Nanobody design against an Archaeoglobus fulgidus universal stress protein

Target, the universal stress protein: MVIMAAVDGSEKAERVVNFAIKEAKLRGEKLVLLHCLEPVQGPKIVEEDIKDYKIQSGKEMLSRLCSKAMEEGVECEYILVEKTGNPGKCIIEVADEIKPKIIVIGVRKRSPTGKLLFGSTAQHVILHSEQPVVCVK

Starting nanobody binder, numbered sequentially along the chain: QVQLQESGGGLVQPGGSLRLSCIASGRTYLIQAIGWFRQVPGKERTFVSGINWLDGDTYYVNSVKGRFTISRDRAKNTVYLQMNSLKPEDTAVYYCAAGLLPNGYSYWGQGTQVTVSS

Predicted starting complex, target first:
Amino acid sequence: MVIMAAVDGSEKAERVVNFAIKEAKLRGEKLVLLHCLEPVQGPKIVEEDIKDYKIQSGKEMLSRLCSKAMEEGVECEYILVEKTGNPGKCIIEVADEIKPKIIVIGVRKRSPTGKLLFGSTAQHVILHSEQPVVCVK
Amino acid sequence: QVQLQESGGGLVQPGGSLRLSCIASGRTYLIQAIGWFRQVPGKERTFVSGINWLDGDTYYVNSVKGRFTISRDRAKNTVYLQMNSLKPEDTAVYYCAAGLLPNGYSYWGQGTQVTVSS
Repeated sequence: MVIMAAVDGSEKAERVVNFAIKEAKLRGEKLVLLHCLEPVQGPKIVEEDIKDYKIQSGKEMLSRLCSKAMEEGVECEYILVEKTGNPGKCIIEVADEIKPKIIVIGVRKRSPTGKLLFGSTAQHVILHSEQPVVCVK
Repeated sequence: QVQLQESGGGLVQPGGSLRLSCIASGRTYLIQAIGWFRQVPGKERTFVSGINWLDGDTYYVNSVKGRFTISRDRAKNTVYLQMNSLKPEDTAVYYCAAGLLPNGYSYWGQGTQVTVSS
């Protein structure tokens, strides 16, 4: 069984990964990092160049984060997915295939209004996951 | 789910060439690697060659390096195995397989026979 952590390339990715490393270490489980690429928008003549840049950038980020897990003694692999949908659907579709023990995602509260606790990605994962979901602030 | 369909097998003489094709369908965006395995009767399947689906990095078992070339066409969801300088020991059923980490190669084609004989 594995623990899956979804990272979005934001500054929050490190907090998500740090929690997931500790959890994987405590359970003696492997860690899988998932990044779902946003679809490329723009003129078709530059689309492949932008896509290649995003793929390479995503691999570098995931490799760096997996190296961090390996330094802590946690076996780590990563998955990079090019998806033409919202990240929440991507996370669920990958979870359906690899069937992780838990899914770790990042969330934040909306600060100025204080009204919304979760963004659309987190809401989708919580509502549709067949696995326990851990939300990291 | 991912479905794989092989083609291109057949009978060739030693020194000959064949090109195998594998077309992927279904949730192909989940594929992390596609590869070829081969099996002779009474033995386990063994790795031959693989390719990273997104960036195209290639891998080969030593016995086929320099003779086999794997390539991909992402637009057609197809992987090719060009097999040159074929030897009788290359005779096997060749299987296309798709990998979803960490589960390794989880999806398999039905296989295509390659026979190298005079």

All structures and binding outcomes here are computed predictions, not measurements.

Trial 1 makes the binder mutations L30V, P102G and Y107W. Leu30 in CDR1 rests on target Val94 and Glu97, while in CDR3 Pro102 grazes target Glu77 and Tyr107 hydrogen-bonds to Glu97. The set is predicted to be damaging and is dropped. No reliable pose emerges. A shorter side chain, a looser loop or the missing hydroxyl could each be responsible.

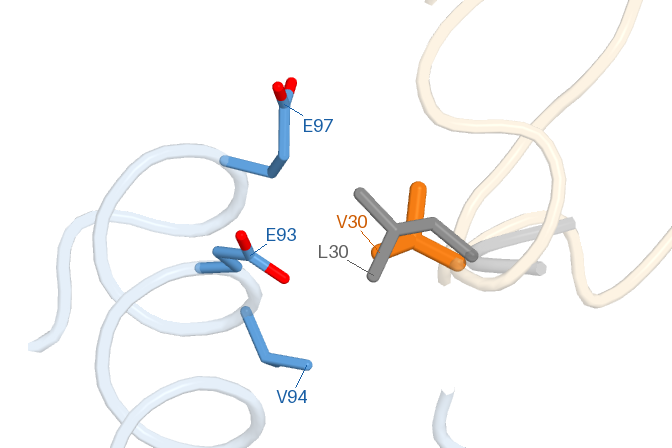
L30V near target Glu93, Val94 and Glu97, with the old side chain gray, the new one orange and target residues blue. Dashes in these pictures mark polar contacts in a single prediction; only those that persist from model to model count as bonds in the text.

Trial 2 combines Y29H in CDR1 with N103S in CDR3. Tyr29 lies against target Lys83 and Glu93, hydrogen-bonding to the latter, and Asn103 has no lasting contact. The modelled interface improves, and this becomes the parent sequence. His29 keeps the Glu93 bond and leans on target Thr84, Ser103 bonds to target Glu77 through backbone and side chain, and the binder's Gln1 gains a backbone bond to Glu97. The added polar anchoring may help, but neither mutation can be credited alone.

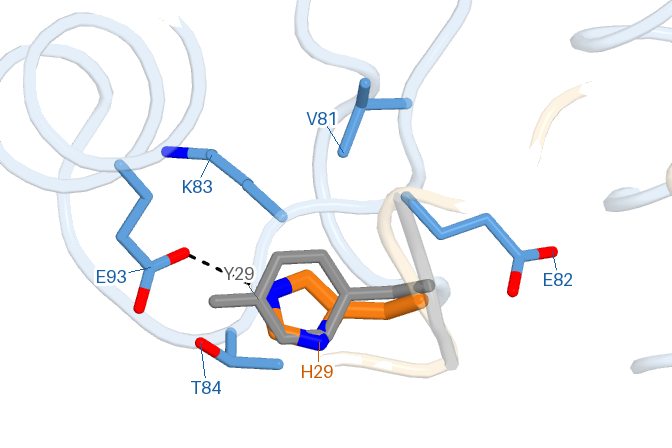
Y29H with target Val81, Glu82, Lys83, Thr84 and Glu93.

Trial 3 is L100W, at a CDR3 leucine that sits against target Glu97. It comes out behind in the prediction and is not kept. Trp100 still touches Glu97 and adds a hydrogen bond to it, so the contacts do not explain the loss. The large ring may fit poorly.

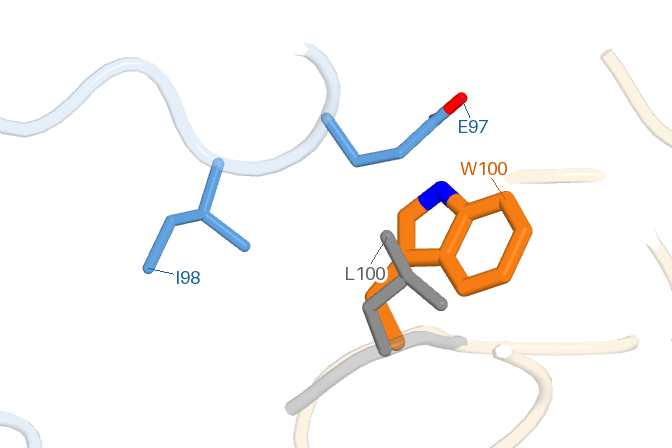
L100W beside target Glu97 and Ile98.

Trial 4 tests L30N, where the leucine now contacts target Val81 and Glu93. The modelled interface deteriorates sharply, and Leu30 stays. The variant finds no dependable pose. Asparagine is close to leucine in size but polar, which suggests that this spot needs a hydrophobic side chain.

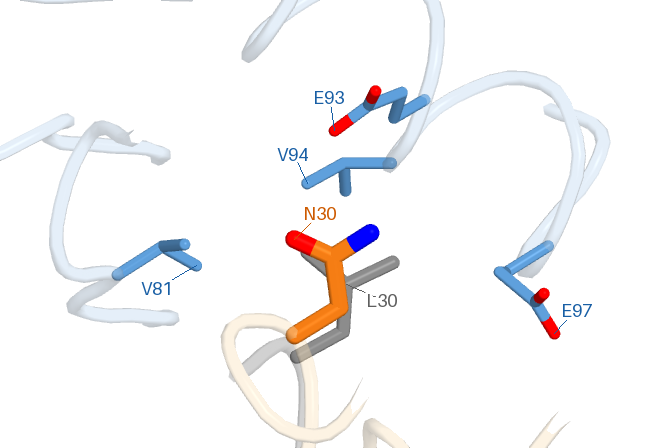
L30N among target Val81, Glu93, Val94 and Glu97.

Trial 5 pairs H29N with L30R. His29 touches target Thr84 and bonds to Glu93, and Leu30 meets target Val81 and Glu93. The pair is predicted to be very damaging and is discarded. Its placement is uncertain. Despite the nearby glutamates, arginine may be a poor substitute for nonpolar packing, though Asn29 could also contribute.

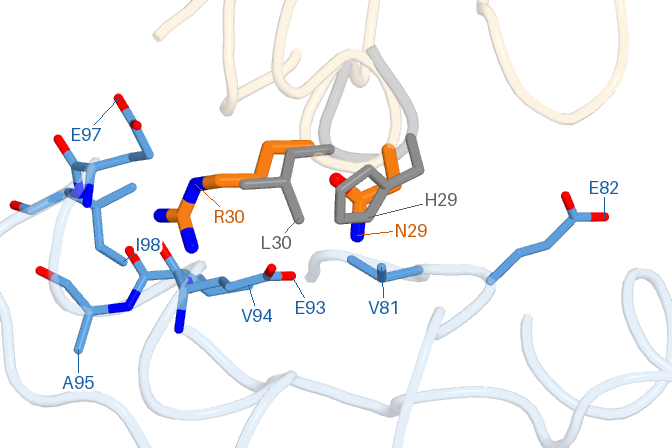
L30R and H29N overlaid on the parent pose, with target Val81, Glu82 and Glu93 to Ile98.

In trial 6, S103A removes the hydroxyl from a serine that hydrogen-bonds to target Glu77. The mutation is predicted to be tolerated, with no real gain, so the parent sequence stands. Ala103 contacts target Ile98 instead. Binder Arg27 trades its salt bridges to target Asp96 and Glu97 for one to Glu93, among other shifts. The serine's bonds therefore seem replaceable.

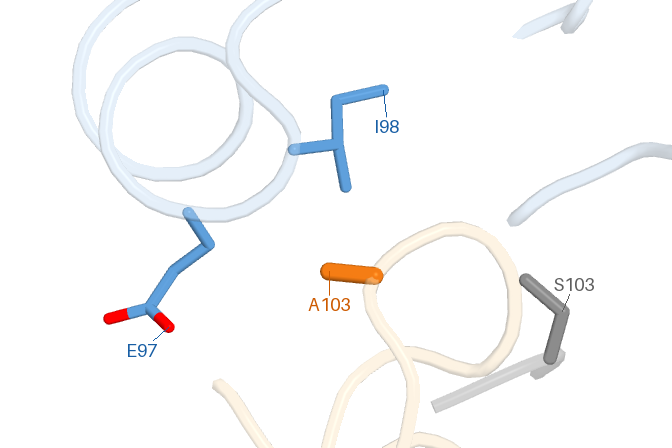
S103A near target Glu97 and Ile98, with the parent overlaid on the new pose.

Trial 7 changes CDR3 with L100Q, P102A and Y107D. Leu100 and Tyr107 both engage target Glu97, and Pro102 brushes target Glu77 and Tyr78. The variant falls far behind in the prediction and is set aside. No convincing complex forms. Aspartate facing Glu97 would be repelled, a plausible cause alongside the lost leucine and proline.

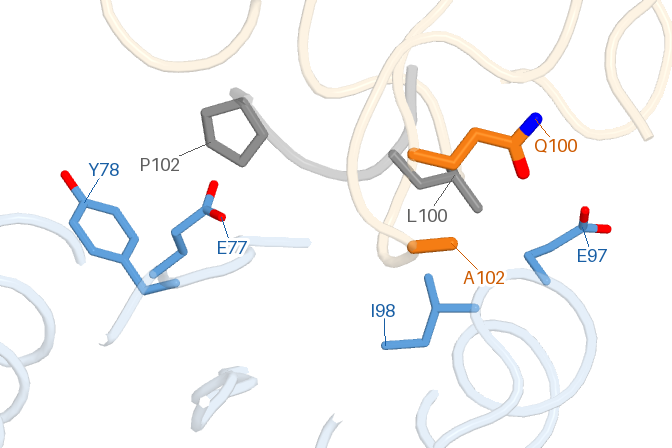
P102A and L100Q overlaid on the parent pose, with target Glu77, Tyr78, Glu97 and Ile98.

Trial 8 brings together R27I and Y107R. Arg27 in CDR1 forms salt bridges with target Asp96 and Glu97, and Tyr107 bonds to Glu97. The modelled interface deteriorates greatly, and neither is retained. The pose is unresolved. Isoleucine cannot pair with acids, and an arginine at 107 apparently fails to compensate.

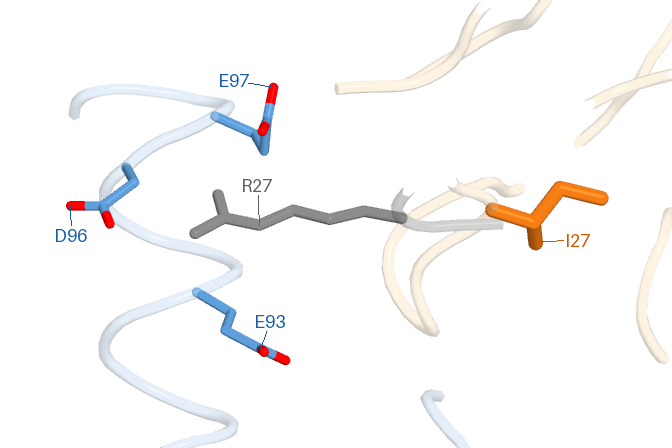
R27I overlaid on the parent pose, facing target Glu93, Asp96 and Glu97.

Trial 9 introduces L101R and G104Q in CDR3. Leu101 covers target Val32 and Ile79, while Gly104 has no regular partner. The pair is predicted to be advantageous and enters the parent sequence. Arg101 lies along target Glu77 and Ile98 and forms a salt bridge with Glu77, although it approaches the like-charged target Lys30. Binder His29 leaves Thr84. The bridge may help, but Gln104, still without steady contact, could act through loop shape.

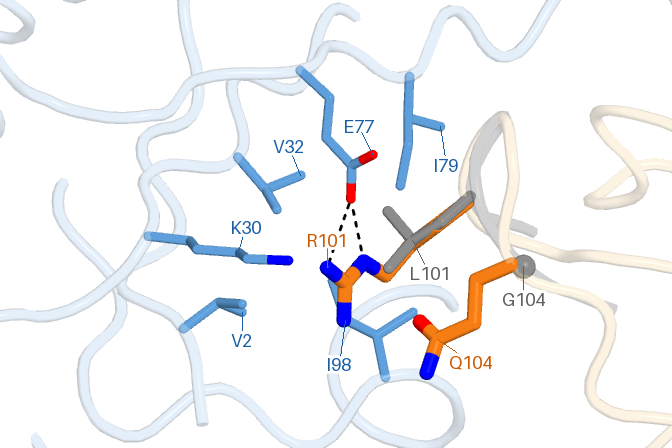
L101R and G104Q with target Val2, Lys30, Val32, Glu77, Ile79 and Ile98.

Trial 10 applies L30F, Q32F and L100K. Leu30 nestles against target Val81, Glu93 and Val94, Gln32 in CDR1 touches target Ile79 and bonds to the Leu80 backbone, and Leu100 meets target Glu97. The combination is predicted to be severely damaging and is dropped. It yields no trustworthy pose. The rings may crowd the site, Phe32 cannot make glutamine's bond, and Lys100 puts a charge near hydrophobic residues.

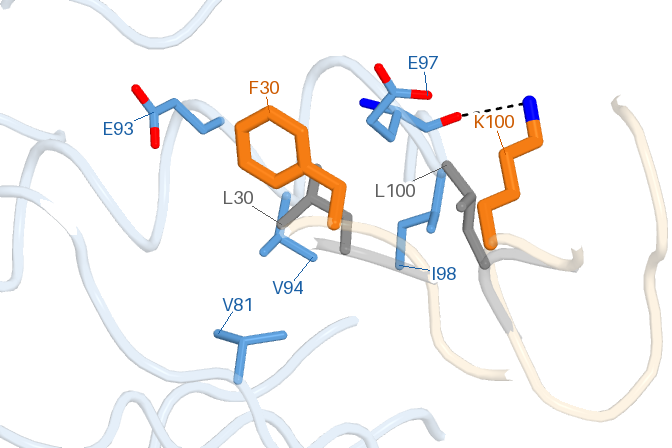
L30F and L100K with target Val81, Glu93, Val94, Glu97 and Ile98.

Trial 11 is L100I, again at the leucine against target Glu97. It comes out ahead in the prediction and is carried forward. Ile100 keeps that contact and also reaches target Ile98. Since the isomers differ in branching rather than size, a better fit to the helix surface is the likely reason.

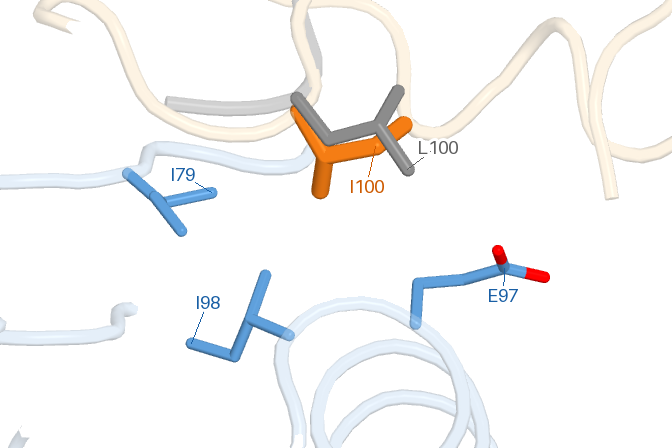
L100I beside target Ile79, Glu97 and Ile98.

Trial 12 joins L30Y to S103D. Leu30 contacts target Val81, Glu93 and Val94, and Ser103 bonds to target Glu77. The modelled interface deteriorates heavily, leaving the parent sequence unchanged. No pose is well defined. Tyrosine may be too bulky for the leucine's place, and Asp103 would set one acid against another.

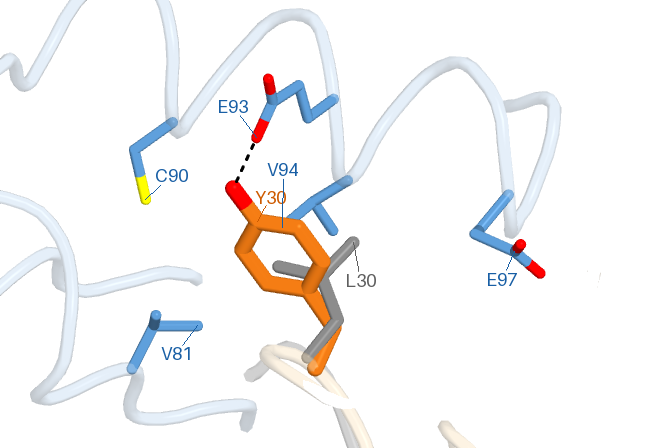
L30Y with target Val81, Cys90, Glu93, Val94 and Glu97.

Trial 13 tests H29N with I100L. His29 hydrogen-bonds to target Glu93, and Ile100 rests on target Glu97 and Ile98. The variant comes out far behind in the prediction and is not adopted. Asn29 touches target Thr84 but lacks the Glu93 bond. Leu100 spreads onto target Ile79 and Val94, while binder Arg27 loses its bridge to Asp96 and gains one to Glu93. Broader packing seems not to offset the disturbed polar contacts, and leucine was already the less favored isomer.

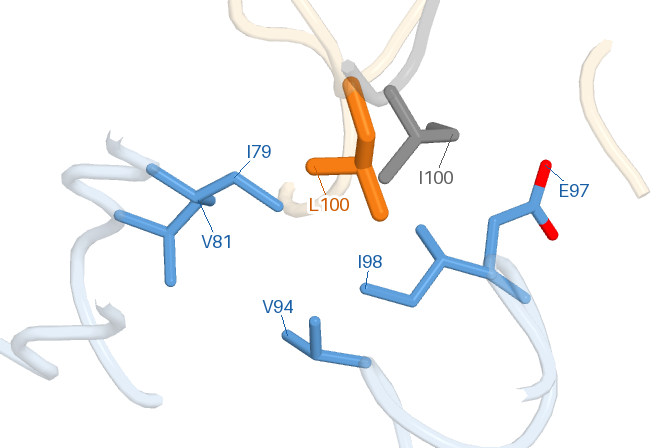
I100L with target Ile79, Val81, Val94, Glu97 and Ile98.

Trial 14 makes R27I, L54T and I100G. Arg27 bridges to target Asp96 and Glu97, Leu54 in CDR2 touches target Ile55, Leu80 and Glu82, and Ile100 meets target Glu97 and Ile98. The set is predicted to be highly damaging and is discarded. Ile27 loses steady contact and Gly100 only skims the surface. Thr54 keeps Ile55 and Leu80 and bonds to the Leu80 backbone, which probably cannot repay the lost charge pairing and packing.

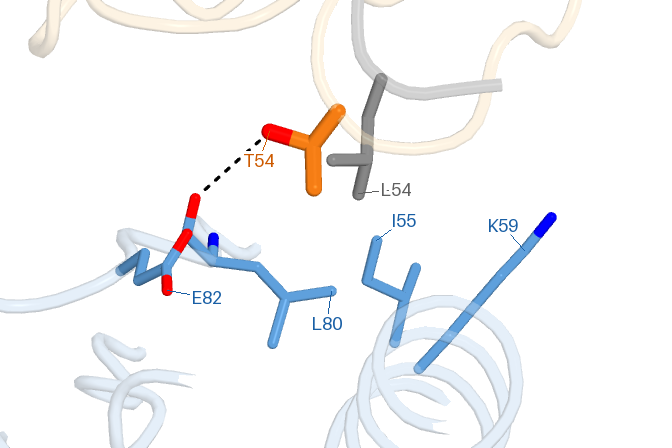
L54T with target Ile55, Lys59, Leu80 and Glu82.

Trial 15 revisits those residues and their contacts with R27N, L54W and I100V. The modelled interface deteriorates, so the parent sequence stays. Asn27 disengages, Val100 no longer reaches target Ile98, and Trp54 lies on target Ile55 and Leu80, bonding to the latter's backbone. New salt bridges join binder Asp57 to target Lys59 and binder Arg74 to target Glu48. They appear insufficient against losses along the helix, where binder Leu30 also leaves Glu93 and Val94.

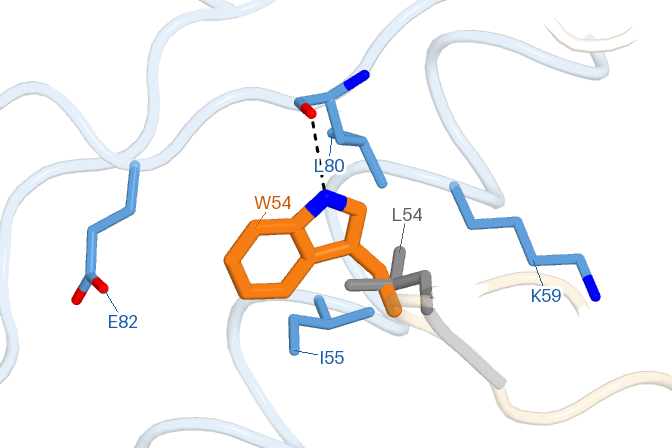
L54W with target Ile55, Lys59, Leu80 and Glu82.

Trial 16 pairs R27K with L54S, replacing the arginine on target Glu93, Asp96 and Glu97 and the leucine on target Ile55, Leu80 and Glu82. It comes out behind in the prediction and is dropped. Lys27 only grazes Glu93 and Glu97, and Ser54 scarcely reaches Ile55. Positive charge alone may not replace arginine's broad guanidinium group, though the lost leucine packing could matter as much.

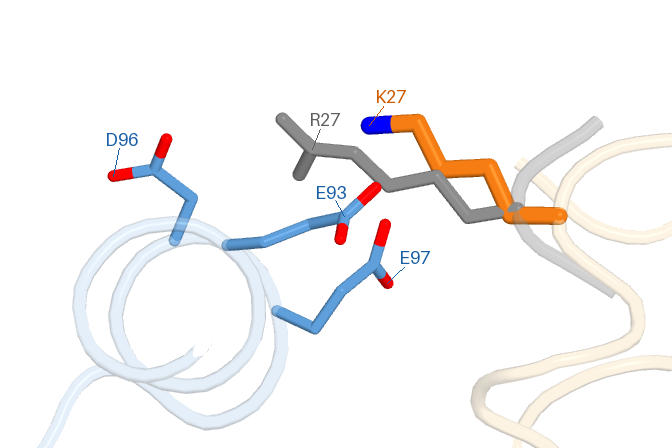
R27K facing target Glu93, Asp96 and Glu97.

Trial 17 combines A33V in CDR1, D57S in CDR2 and R101L. Ala33 and Asp57 have no persistent contacts, while Arg101 touches target Ile98 and bridges to Glu77 close to target Lys30. The set is predicted to be advantageous and becomes the parent sequence. Leu101 covers target Val32, Glu77, Ile79 and Ile98, and binder Ser103 gains a hydrogen bond to Lys30. Restored packing and relief of repulsion may explain this, though Val33 and Ser57, still without steady contacts, could help indirectly. The Arg101 bridge thus looks dispensable.

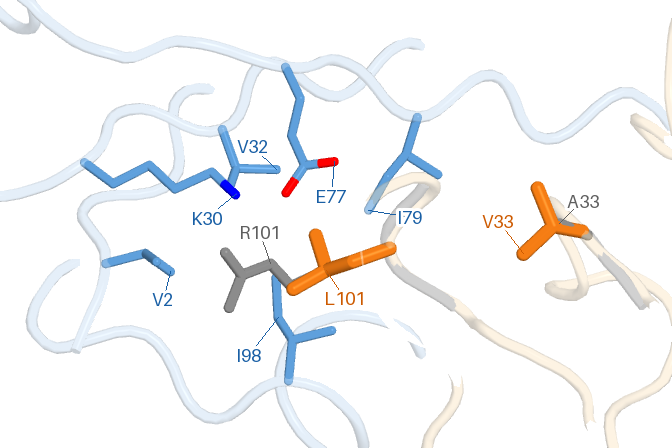
R101L and A33V with target Val2, Lys30, Val32, Glu77, Ile79 and Ile98.

The best design carries Y29H, A33V, D57S, L100I, N103S and G104Q. It comes out far ahead of the start in the prediction, with a confidently modelled interface.

Final sequence: QVQLQESGGGLVQPGGSLRLSCIASGRTHLIQVIGWFRQVPGKERTFVSGINWLDGSTYYVNSVKGRFTISRDRAKNTVYLQMNSLKPEDTAVYYCAAGILPSQYSYWGQGTQVTVSS

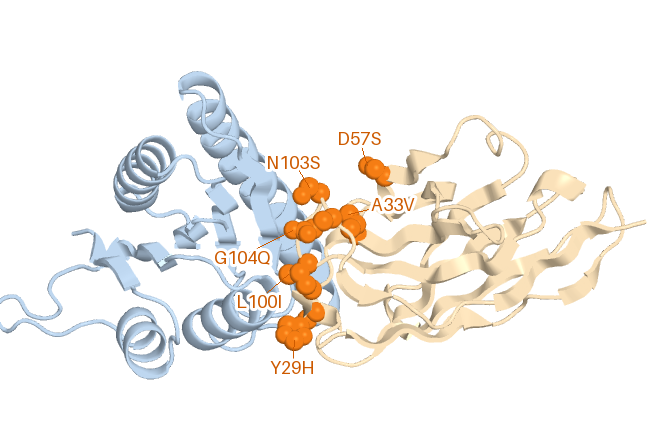
The final complex, with the target pale blue, the binder pale orange and side chains that differ from the start as orange spheres.

The predictions favor a binder that pairs with the acidic face of the target's Glu93 to Ile98 helix and covers the hydrophobic surface beside it. Binder Arg27 bridges to target Asp96 and Glu97, while His29 and Tyr107 hydrogen-bond to target Glu93 and Glu97. Medium-sized aliphatic side chains suit the packing: Leu30 against target Val81 and Val94, Ile100 against Ile98, Leu101 against Val32 and Ile79, and Leu54 against Leu80. The single mutations give the firmest evidence, favoring leucine over asparagine at 30 and isoleucine over leucine over tryptophan at 100.

Around this core, binder Gln32 bonds to the target's Leu80 backbone, and binder Asp55 and Arg74 pair with target Lys59 and Glu82, though none is tested alone. Position 103 accepts serine or alanine. Mostly on the evidence of combined mutations, the predictions disfavor replacing Arg27 or Leu30, asparagine at 29, bulky, polar or very small residues at 100, and acids at 103 or 107, where they would face the target's glutamates.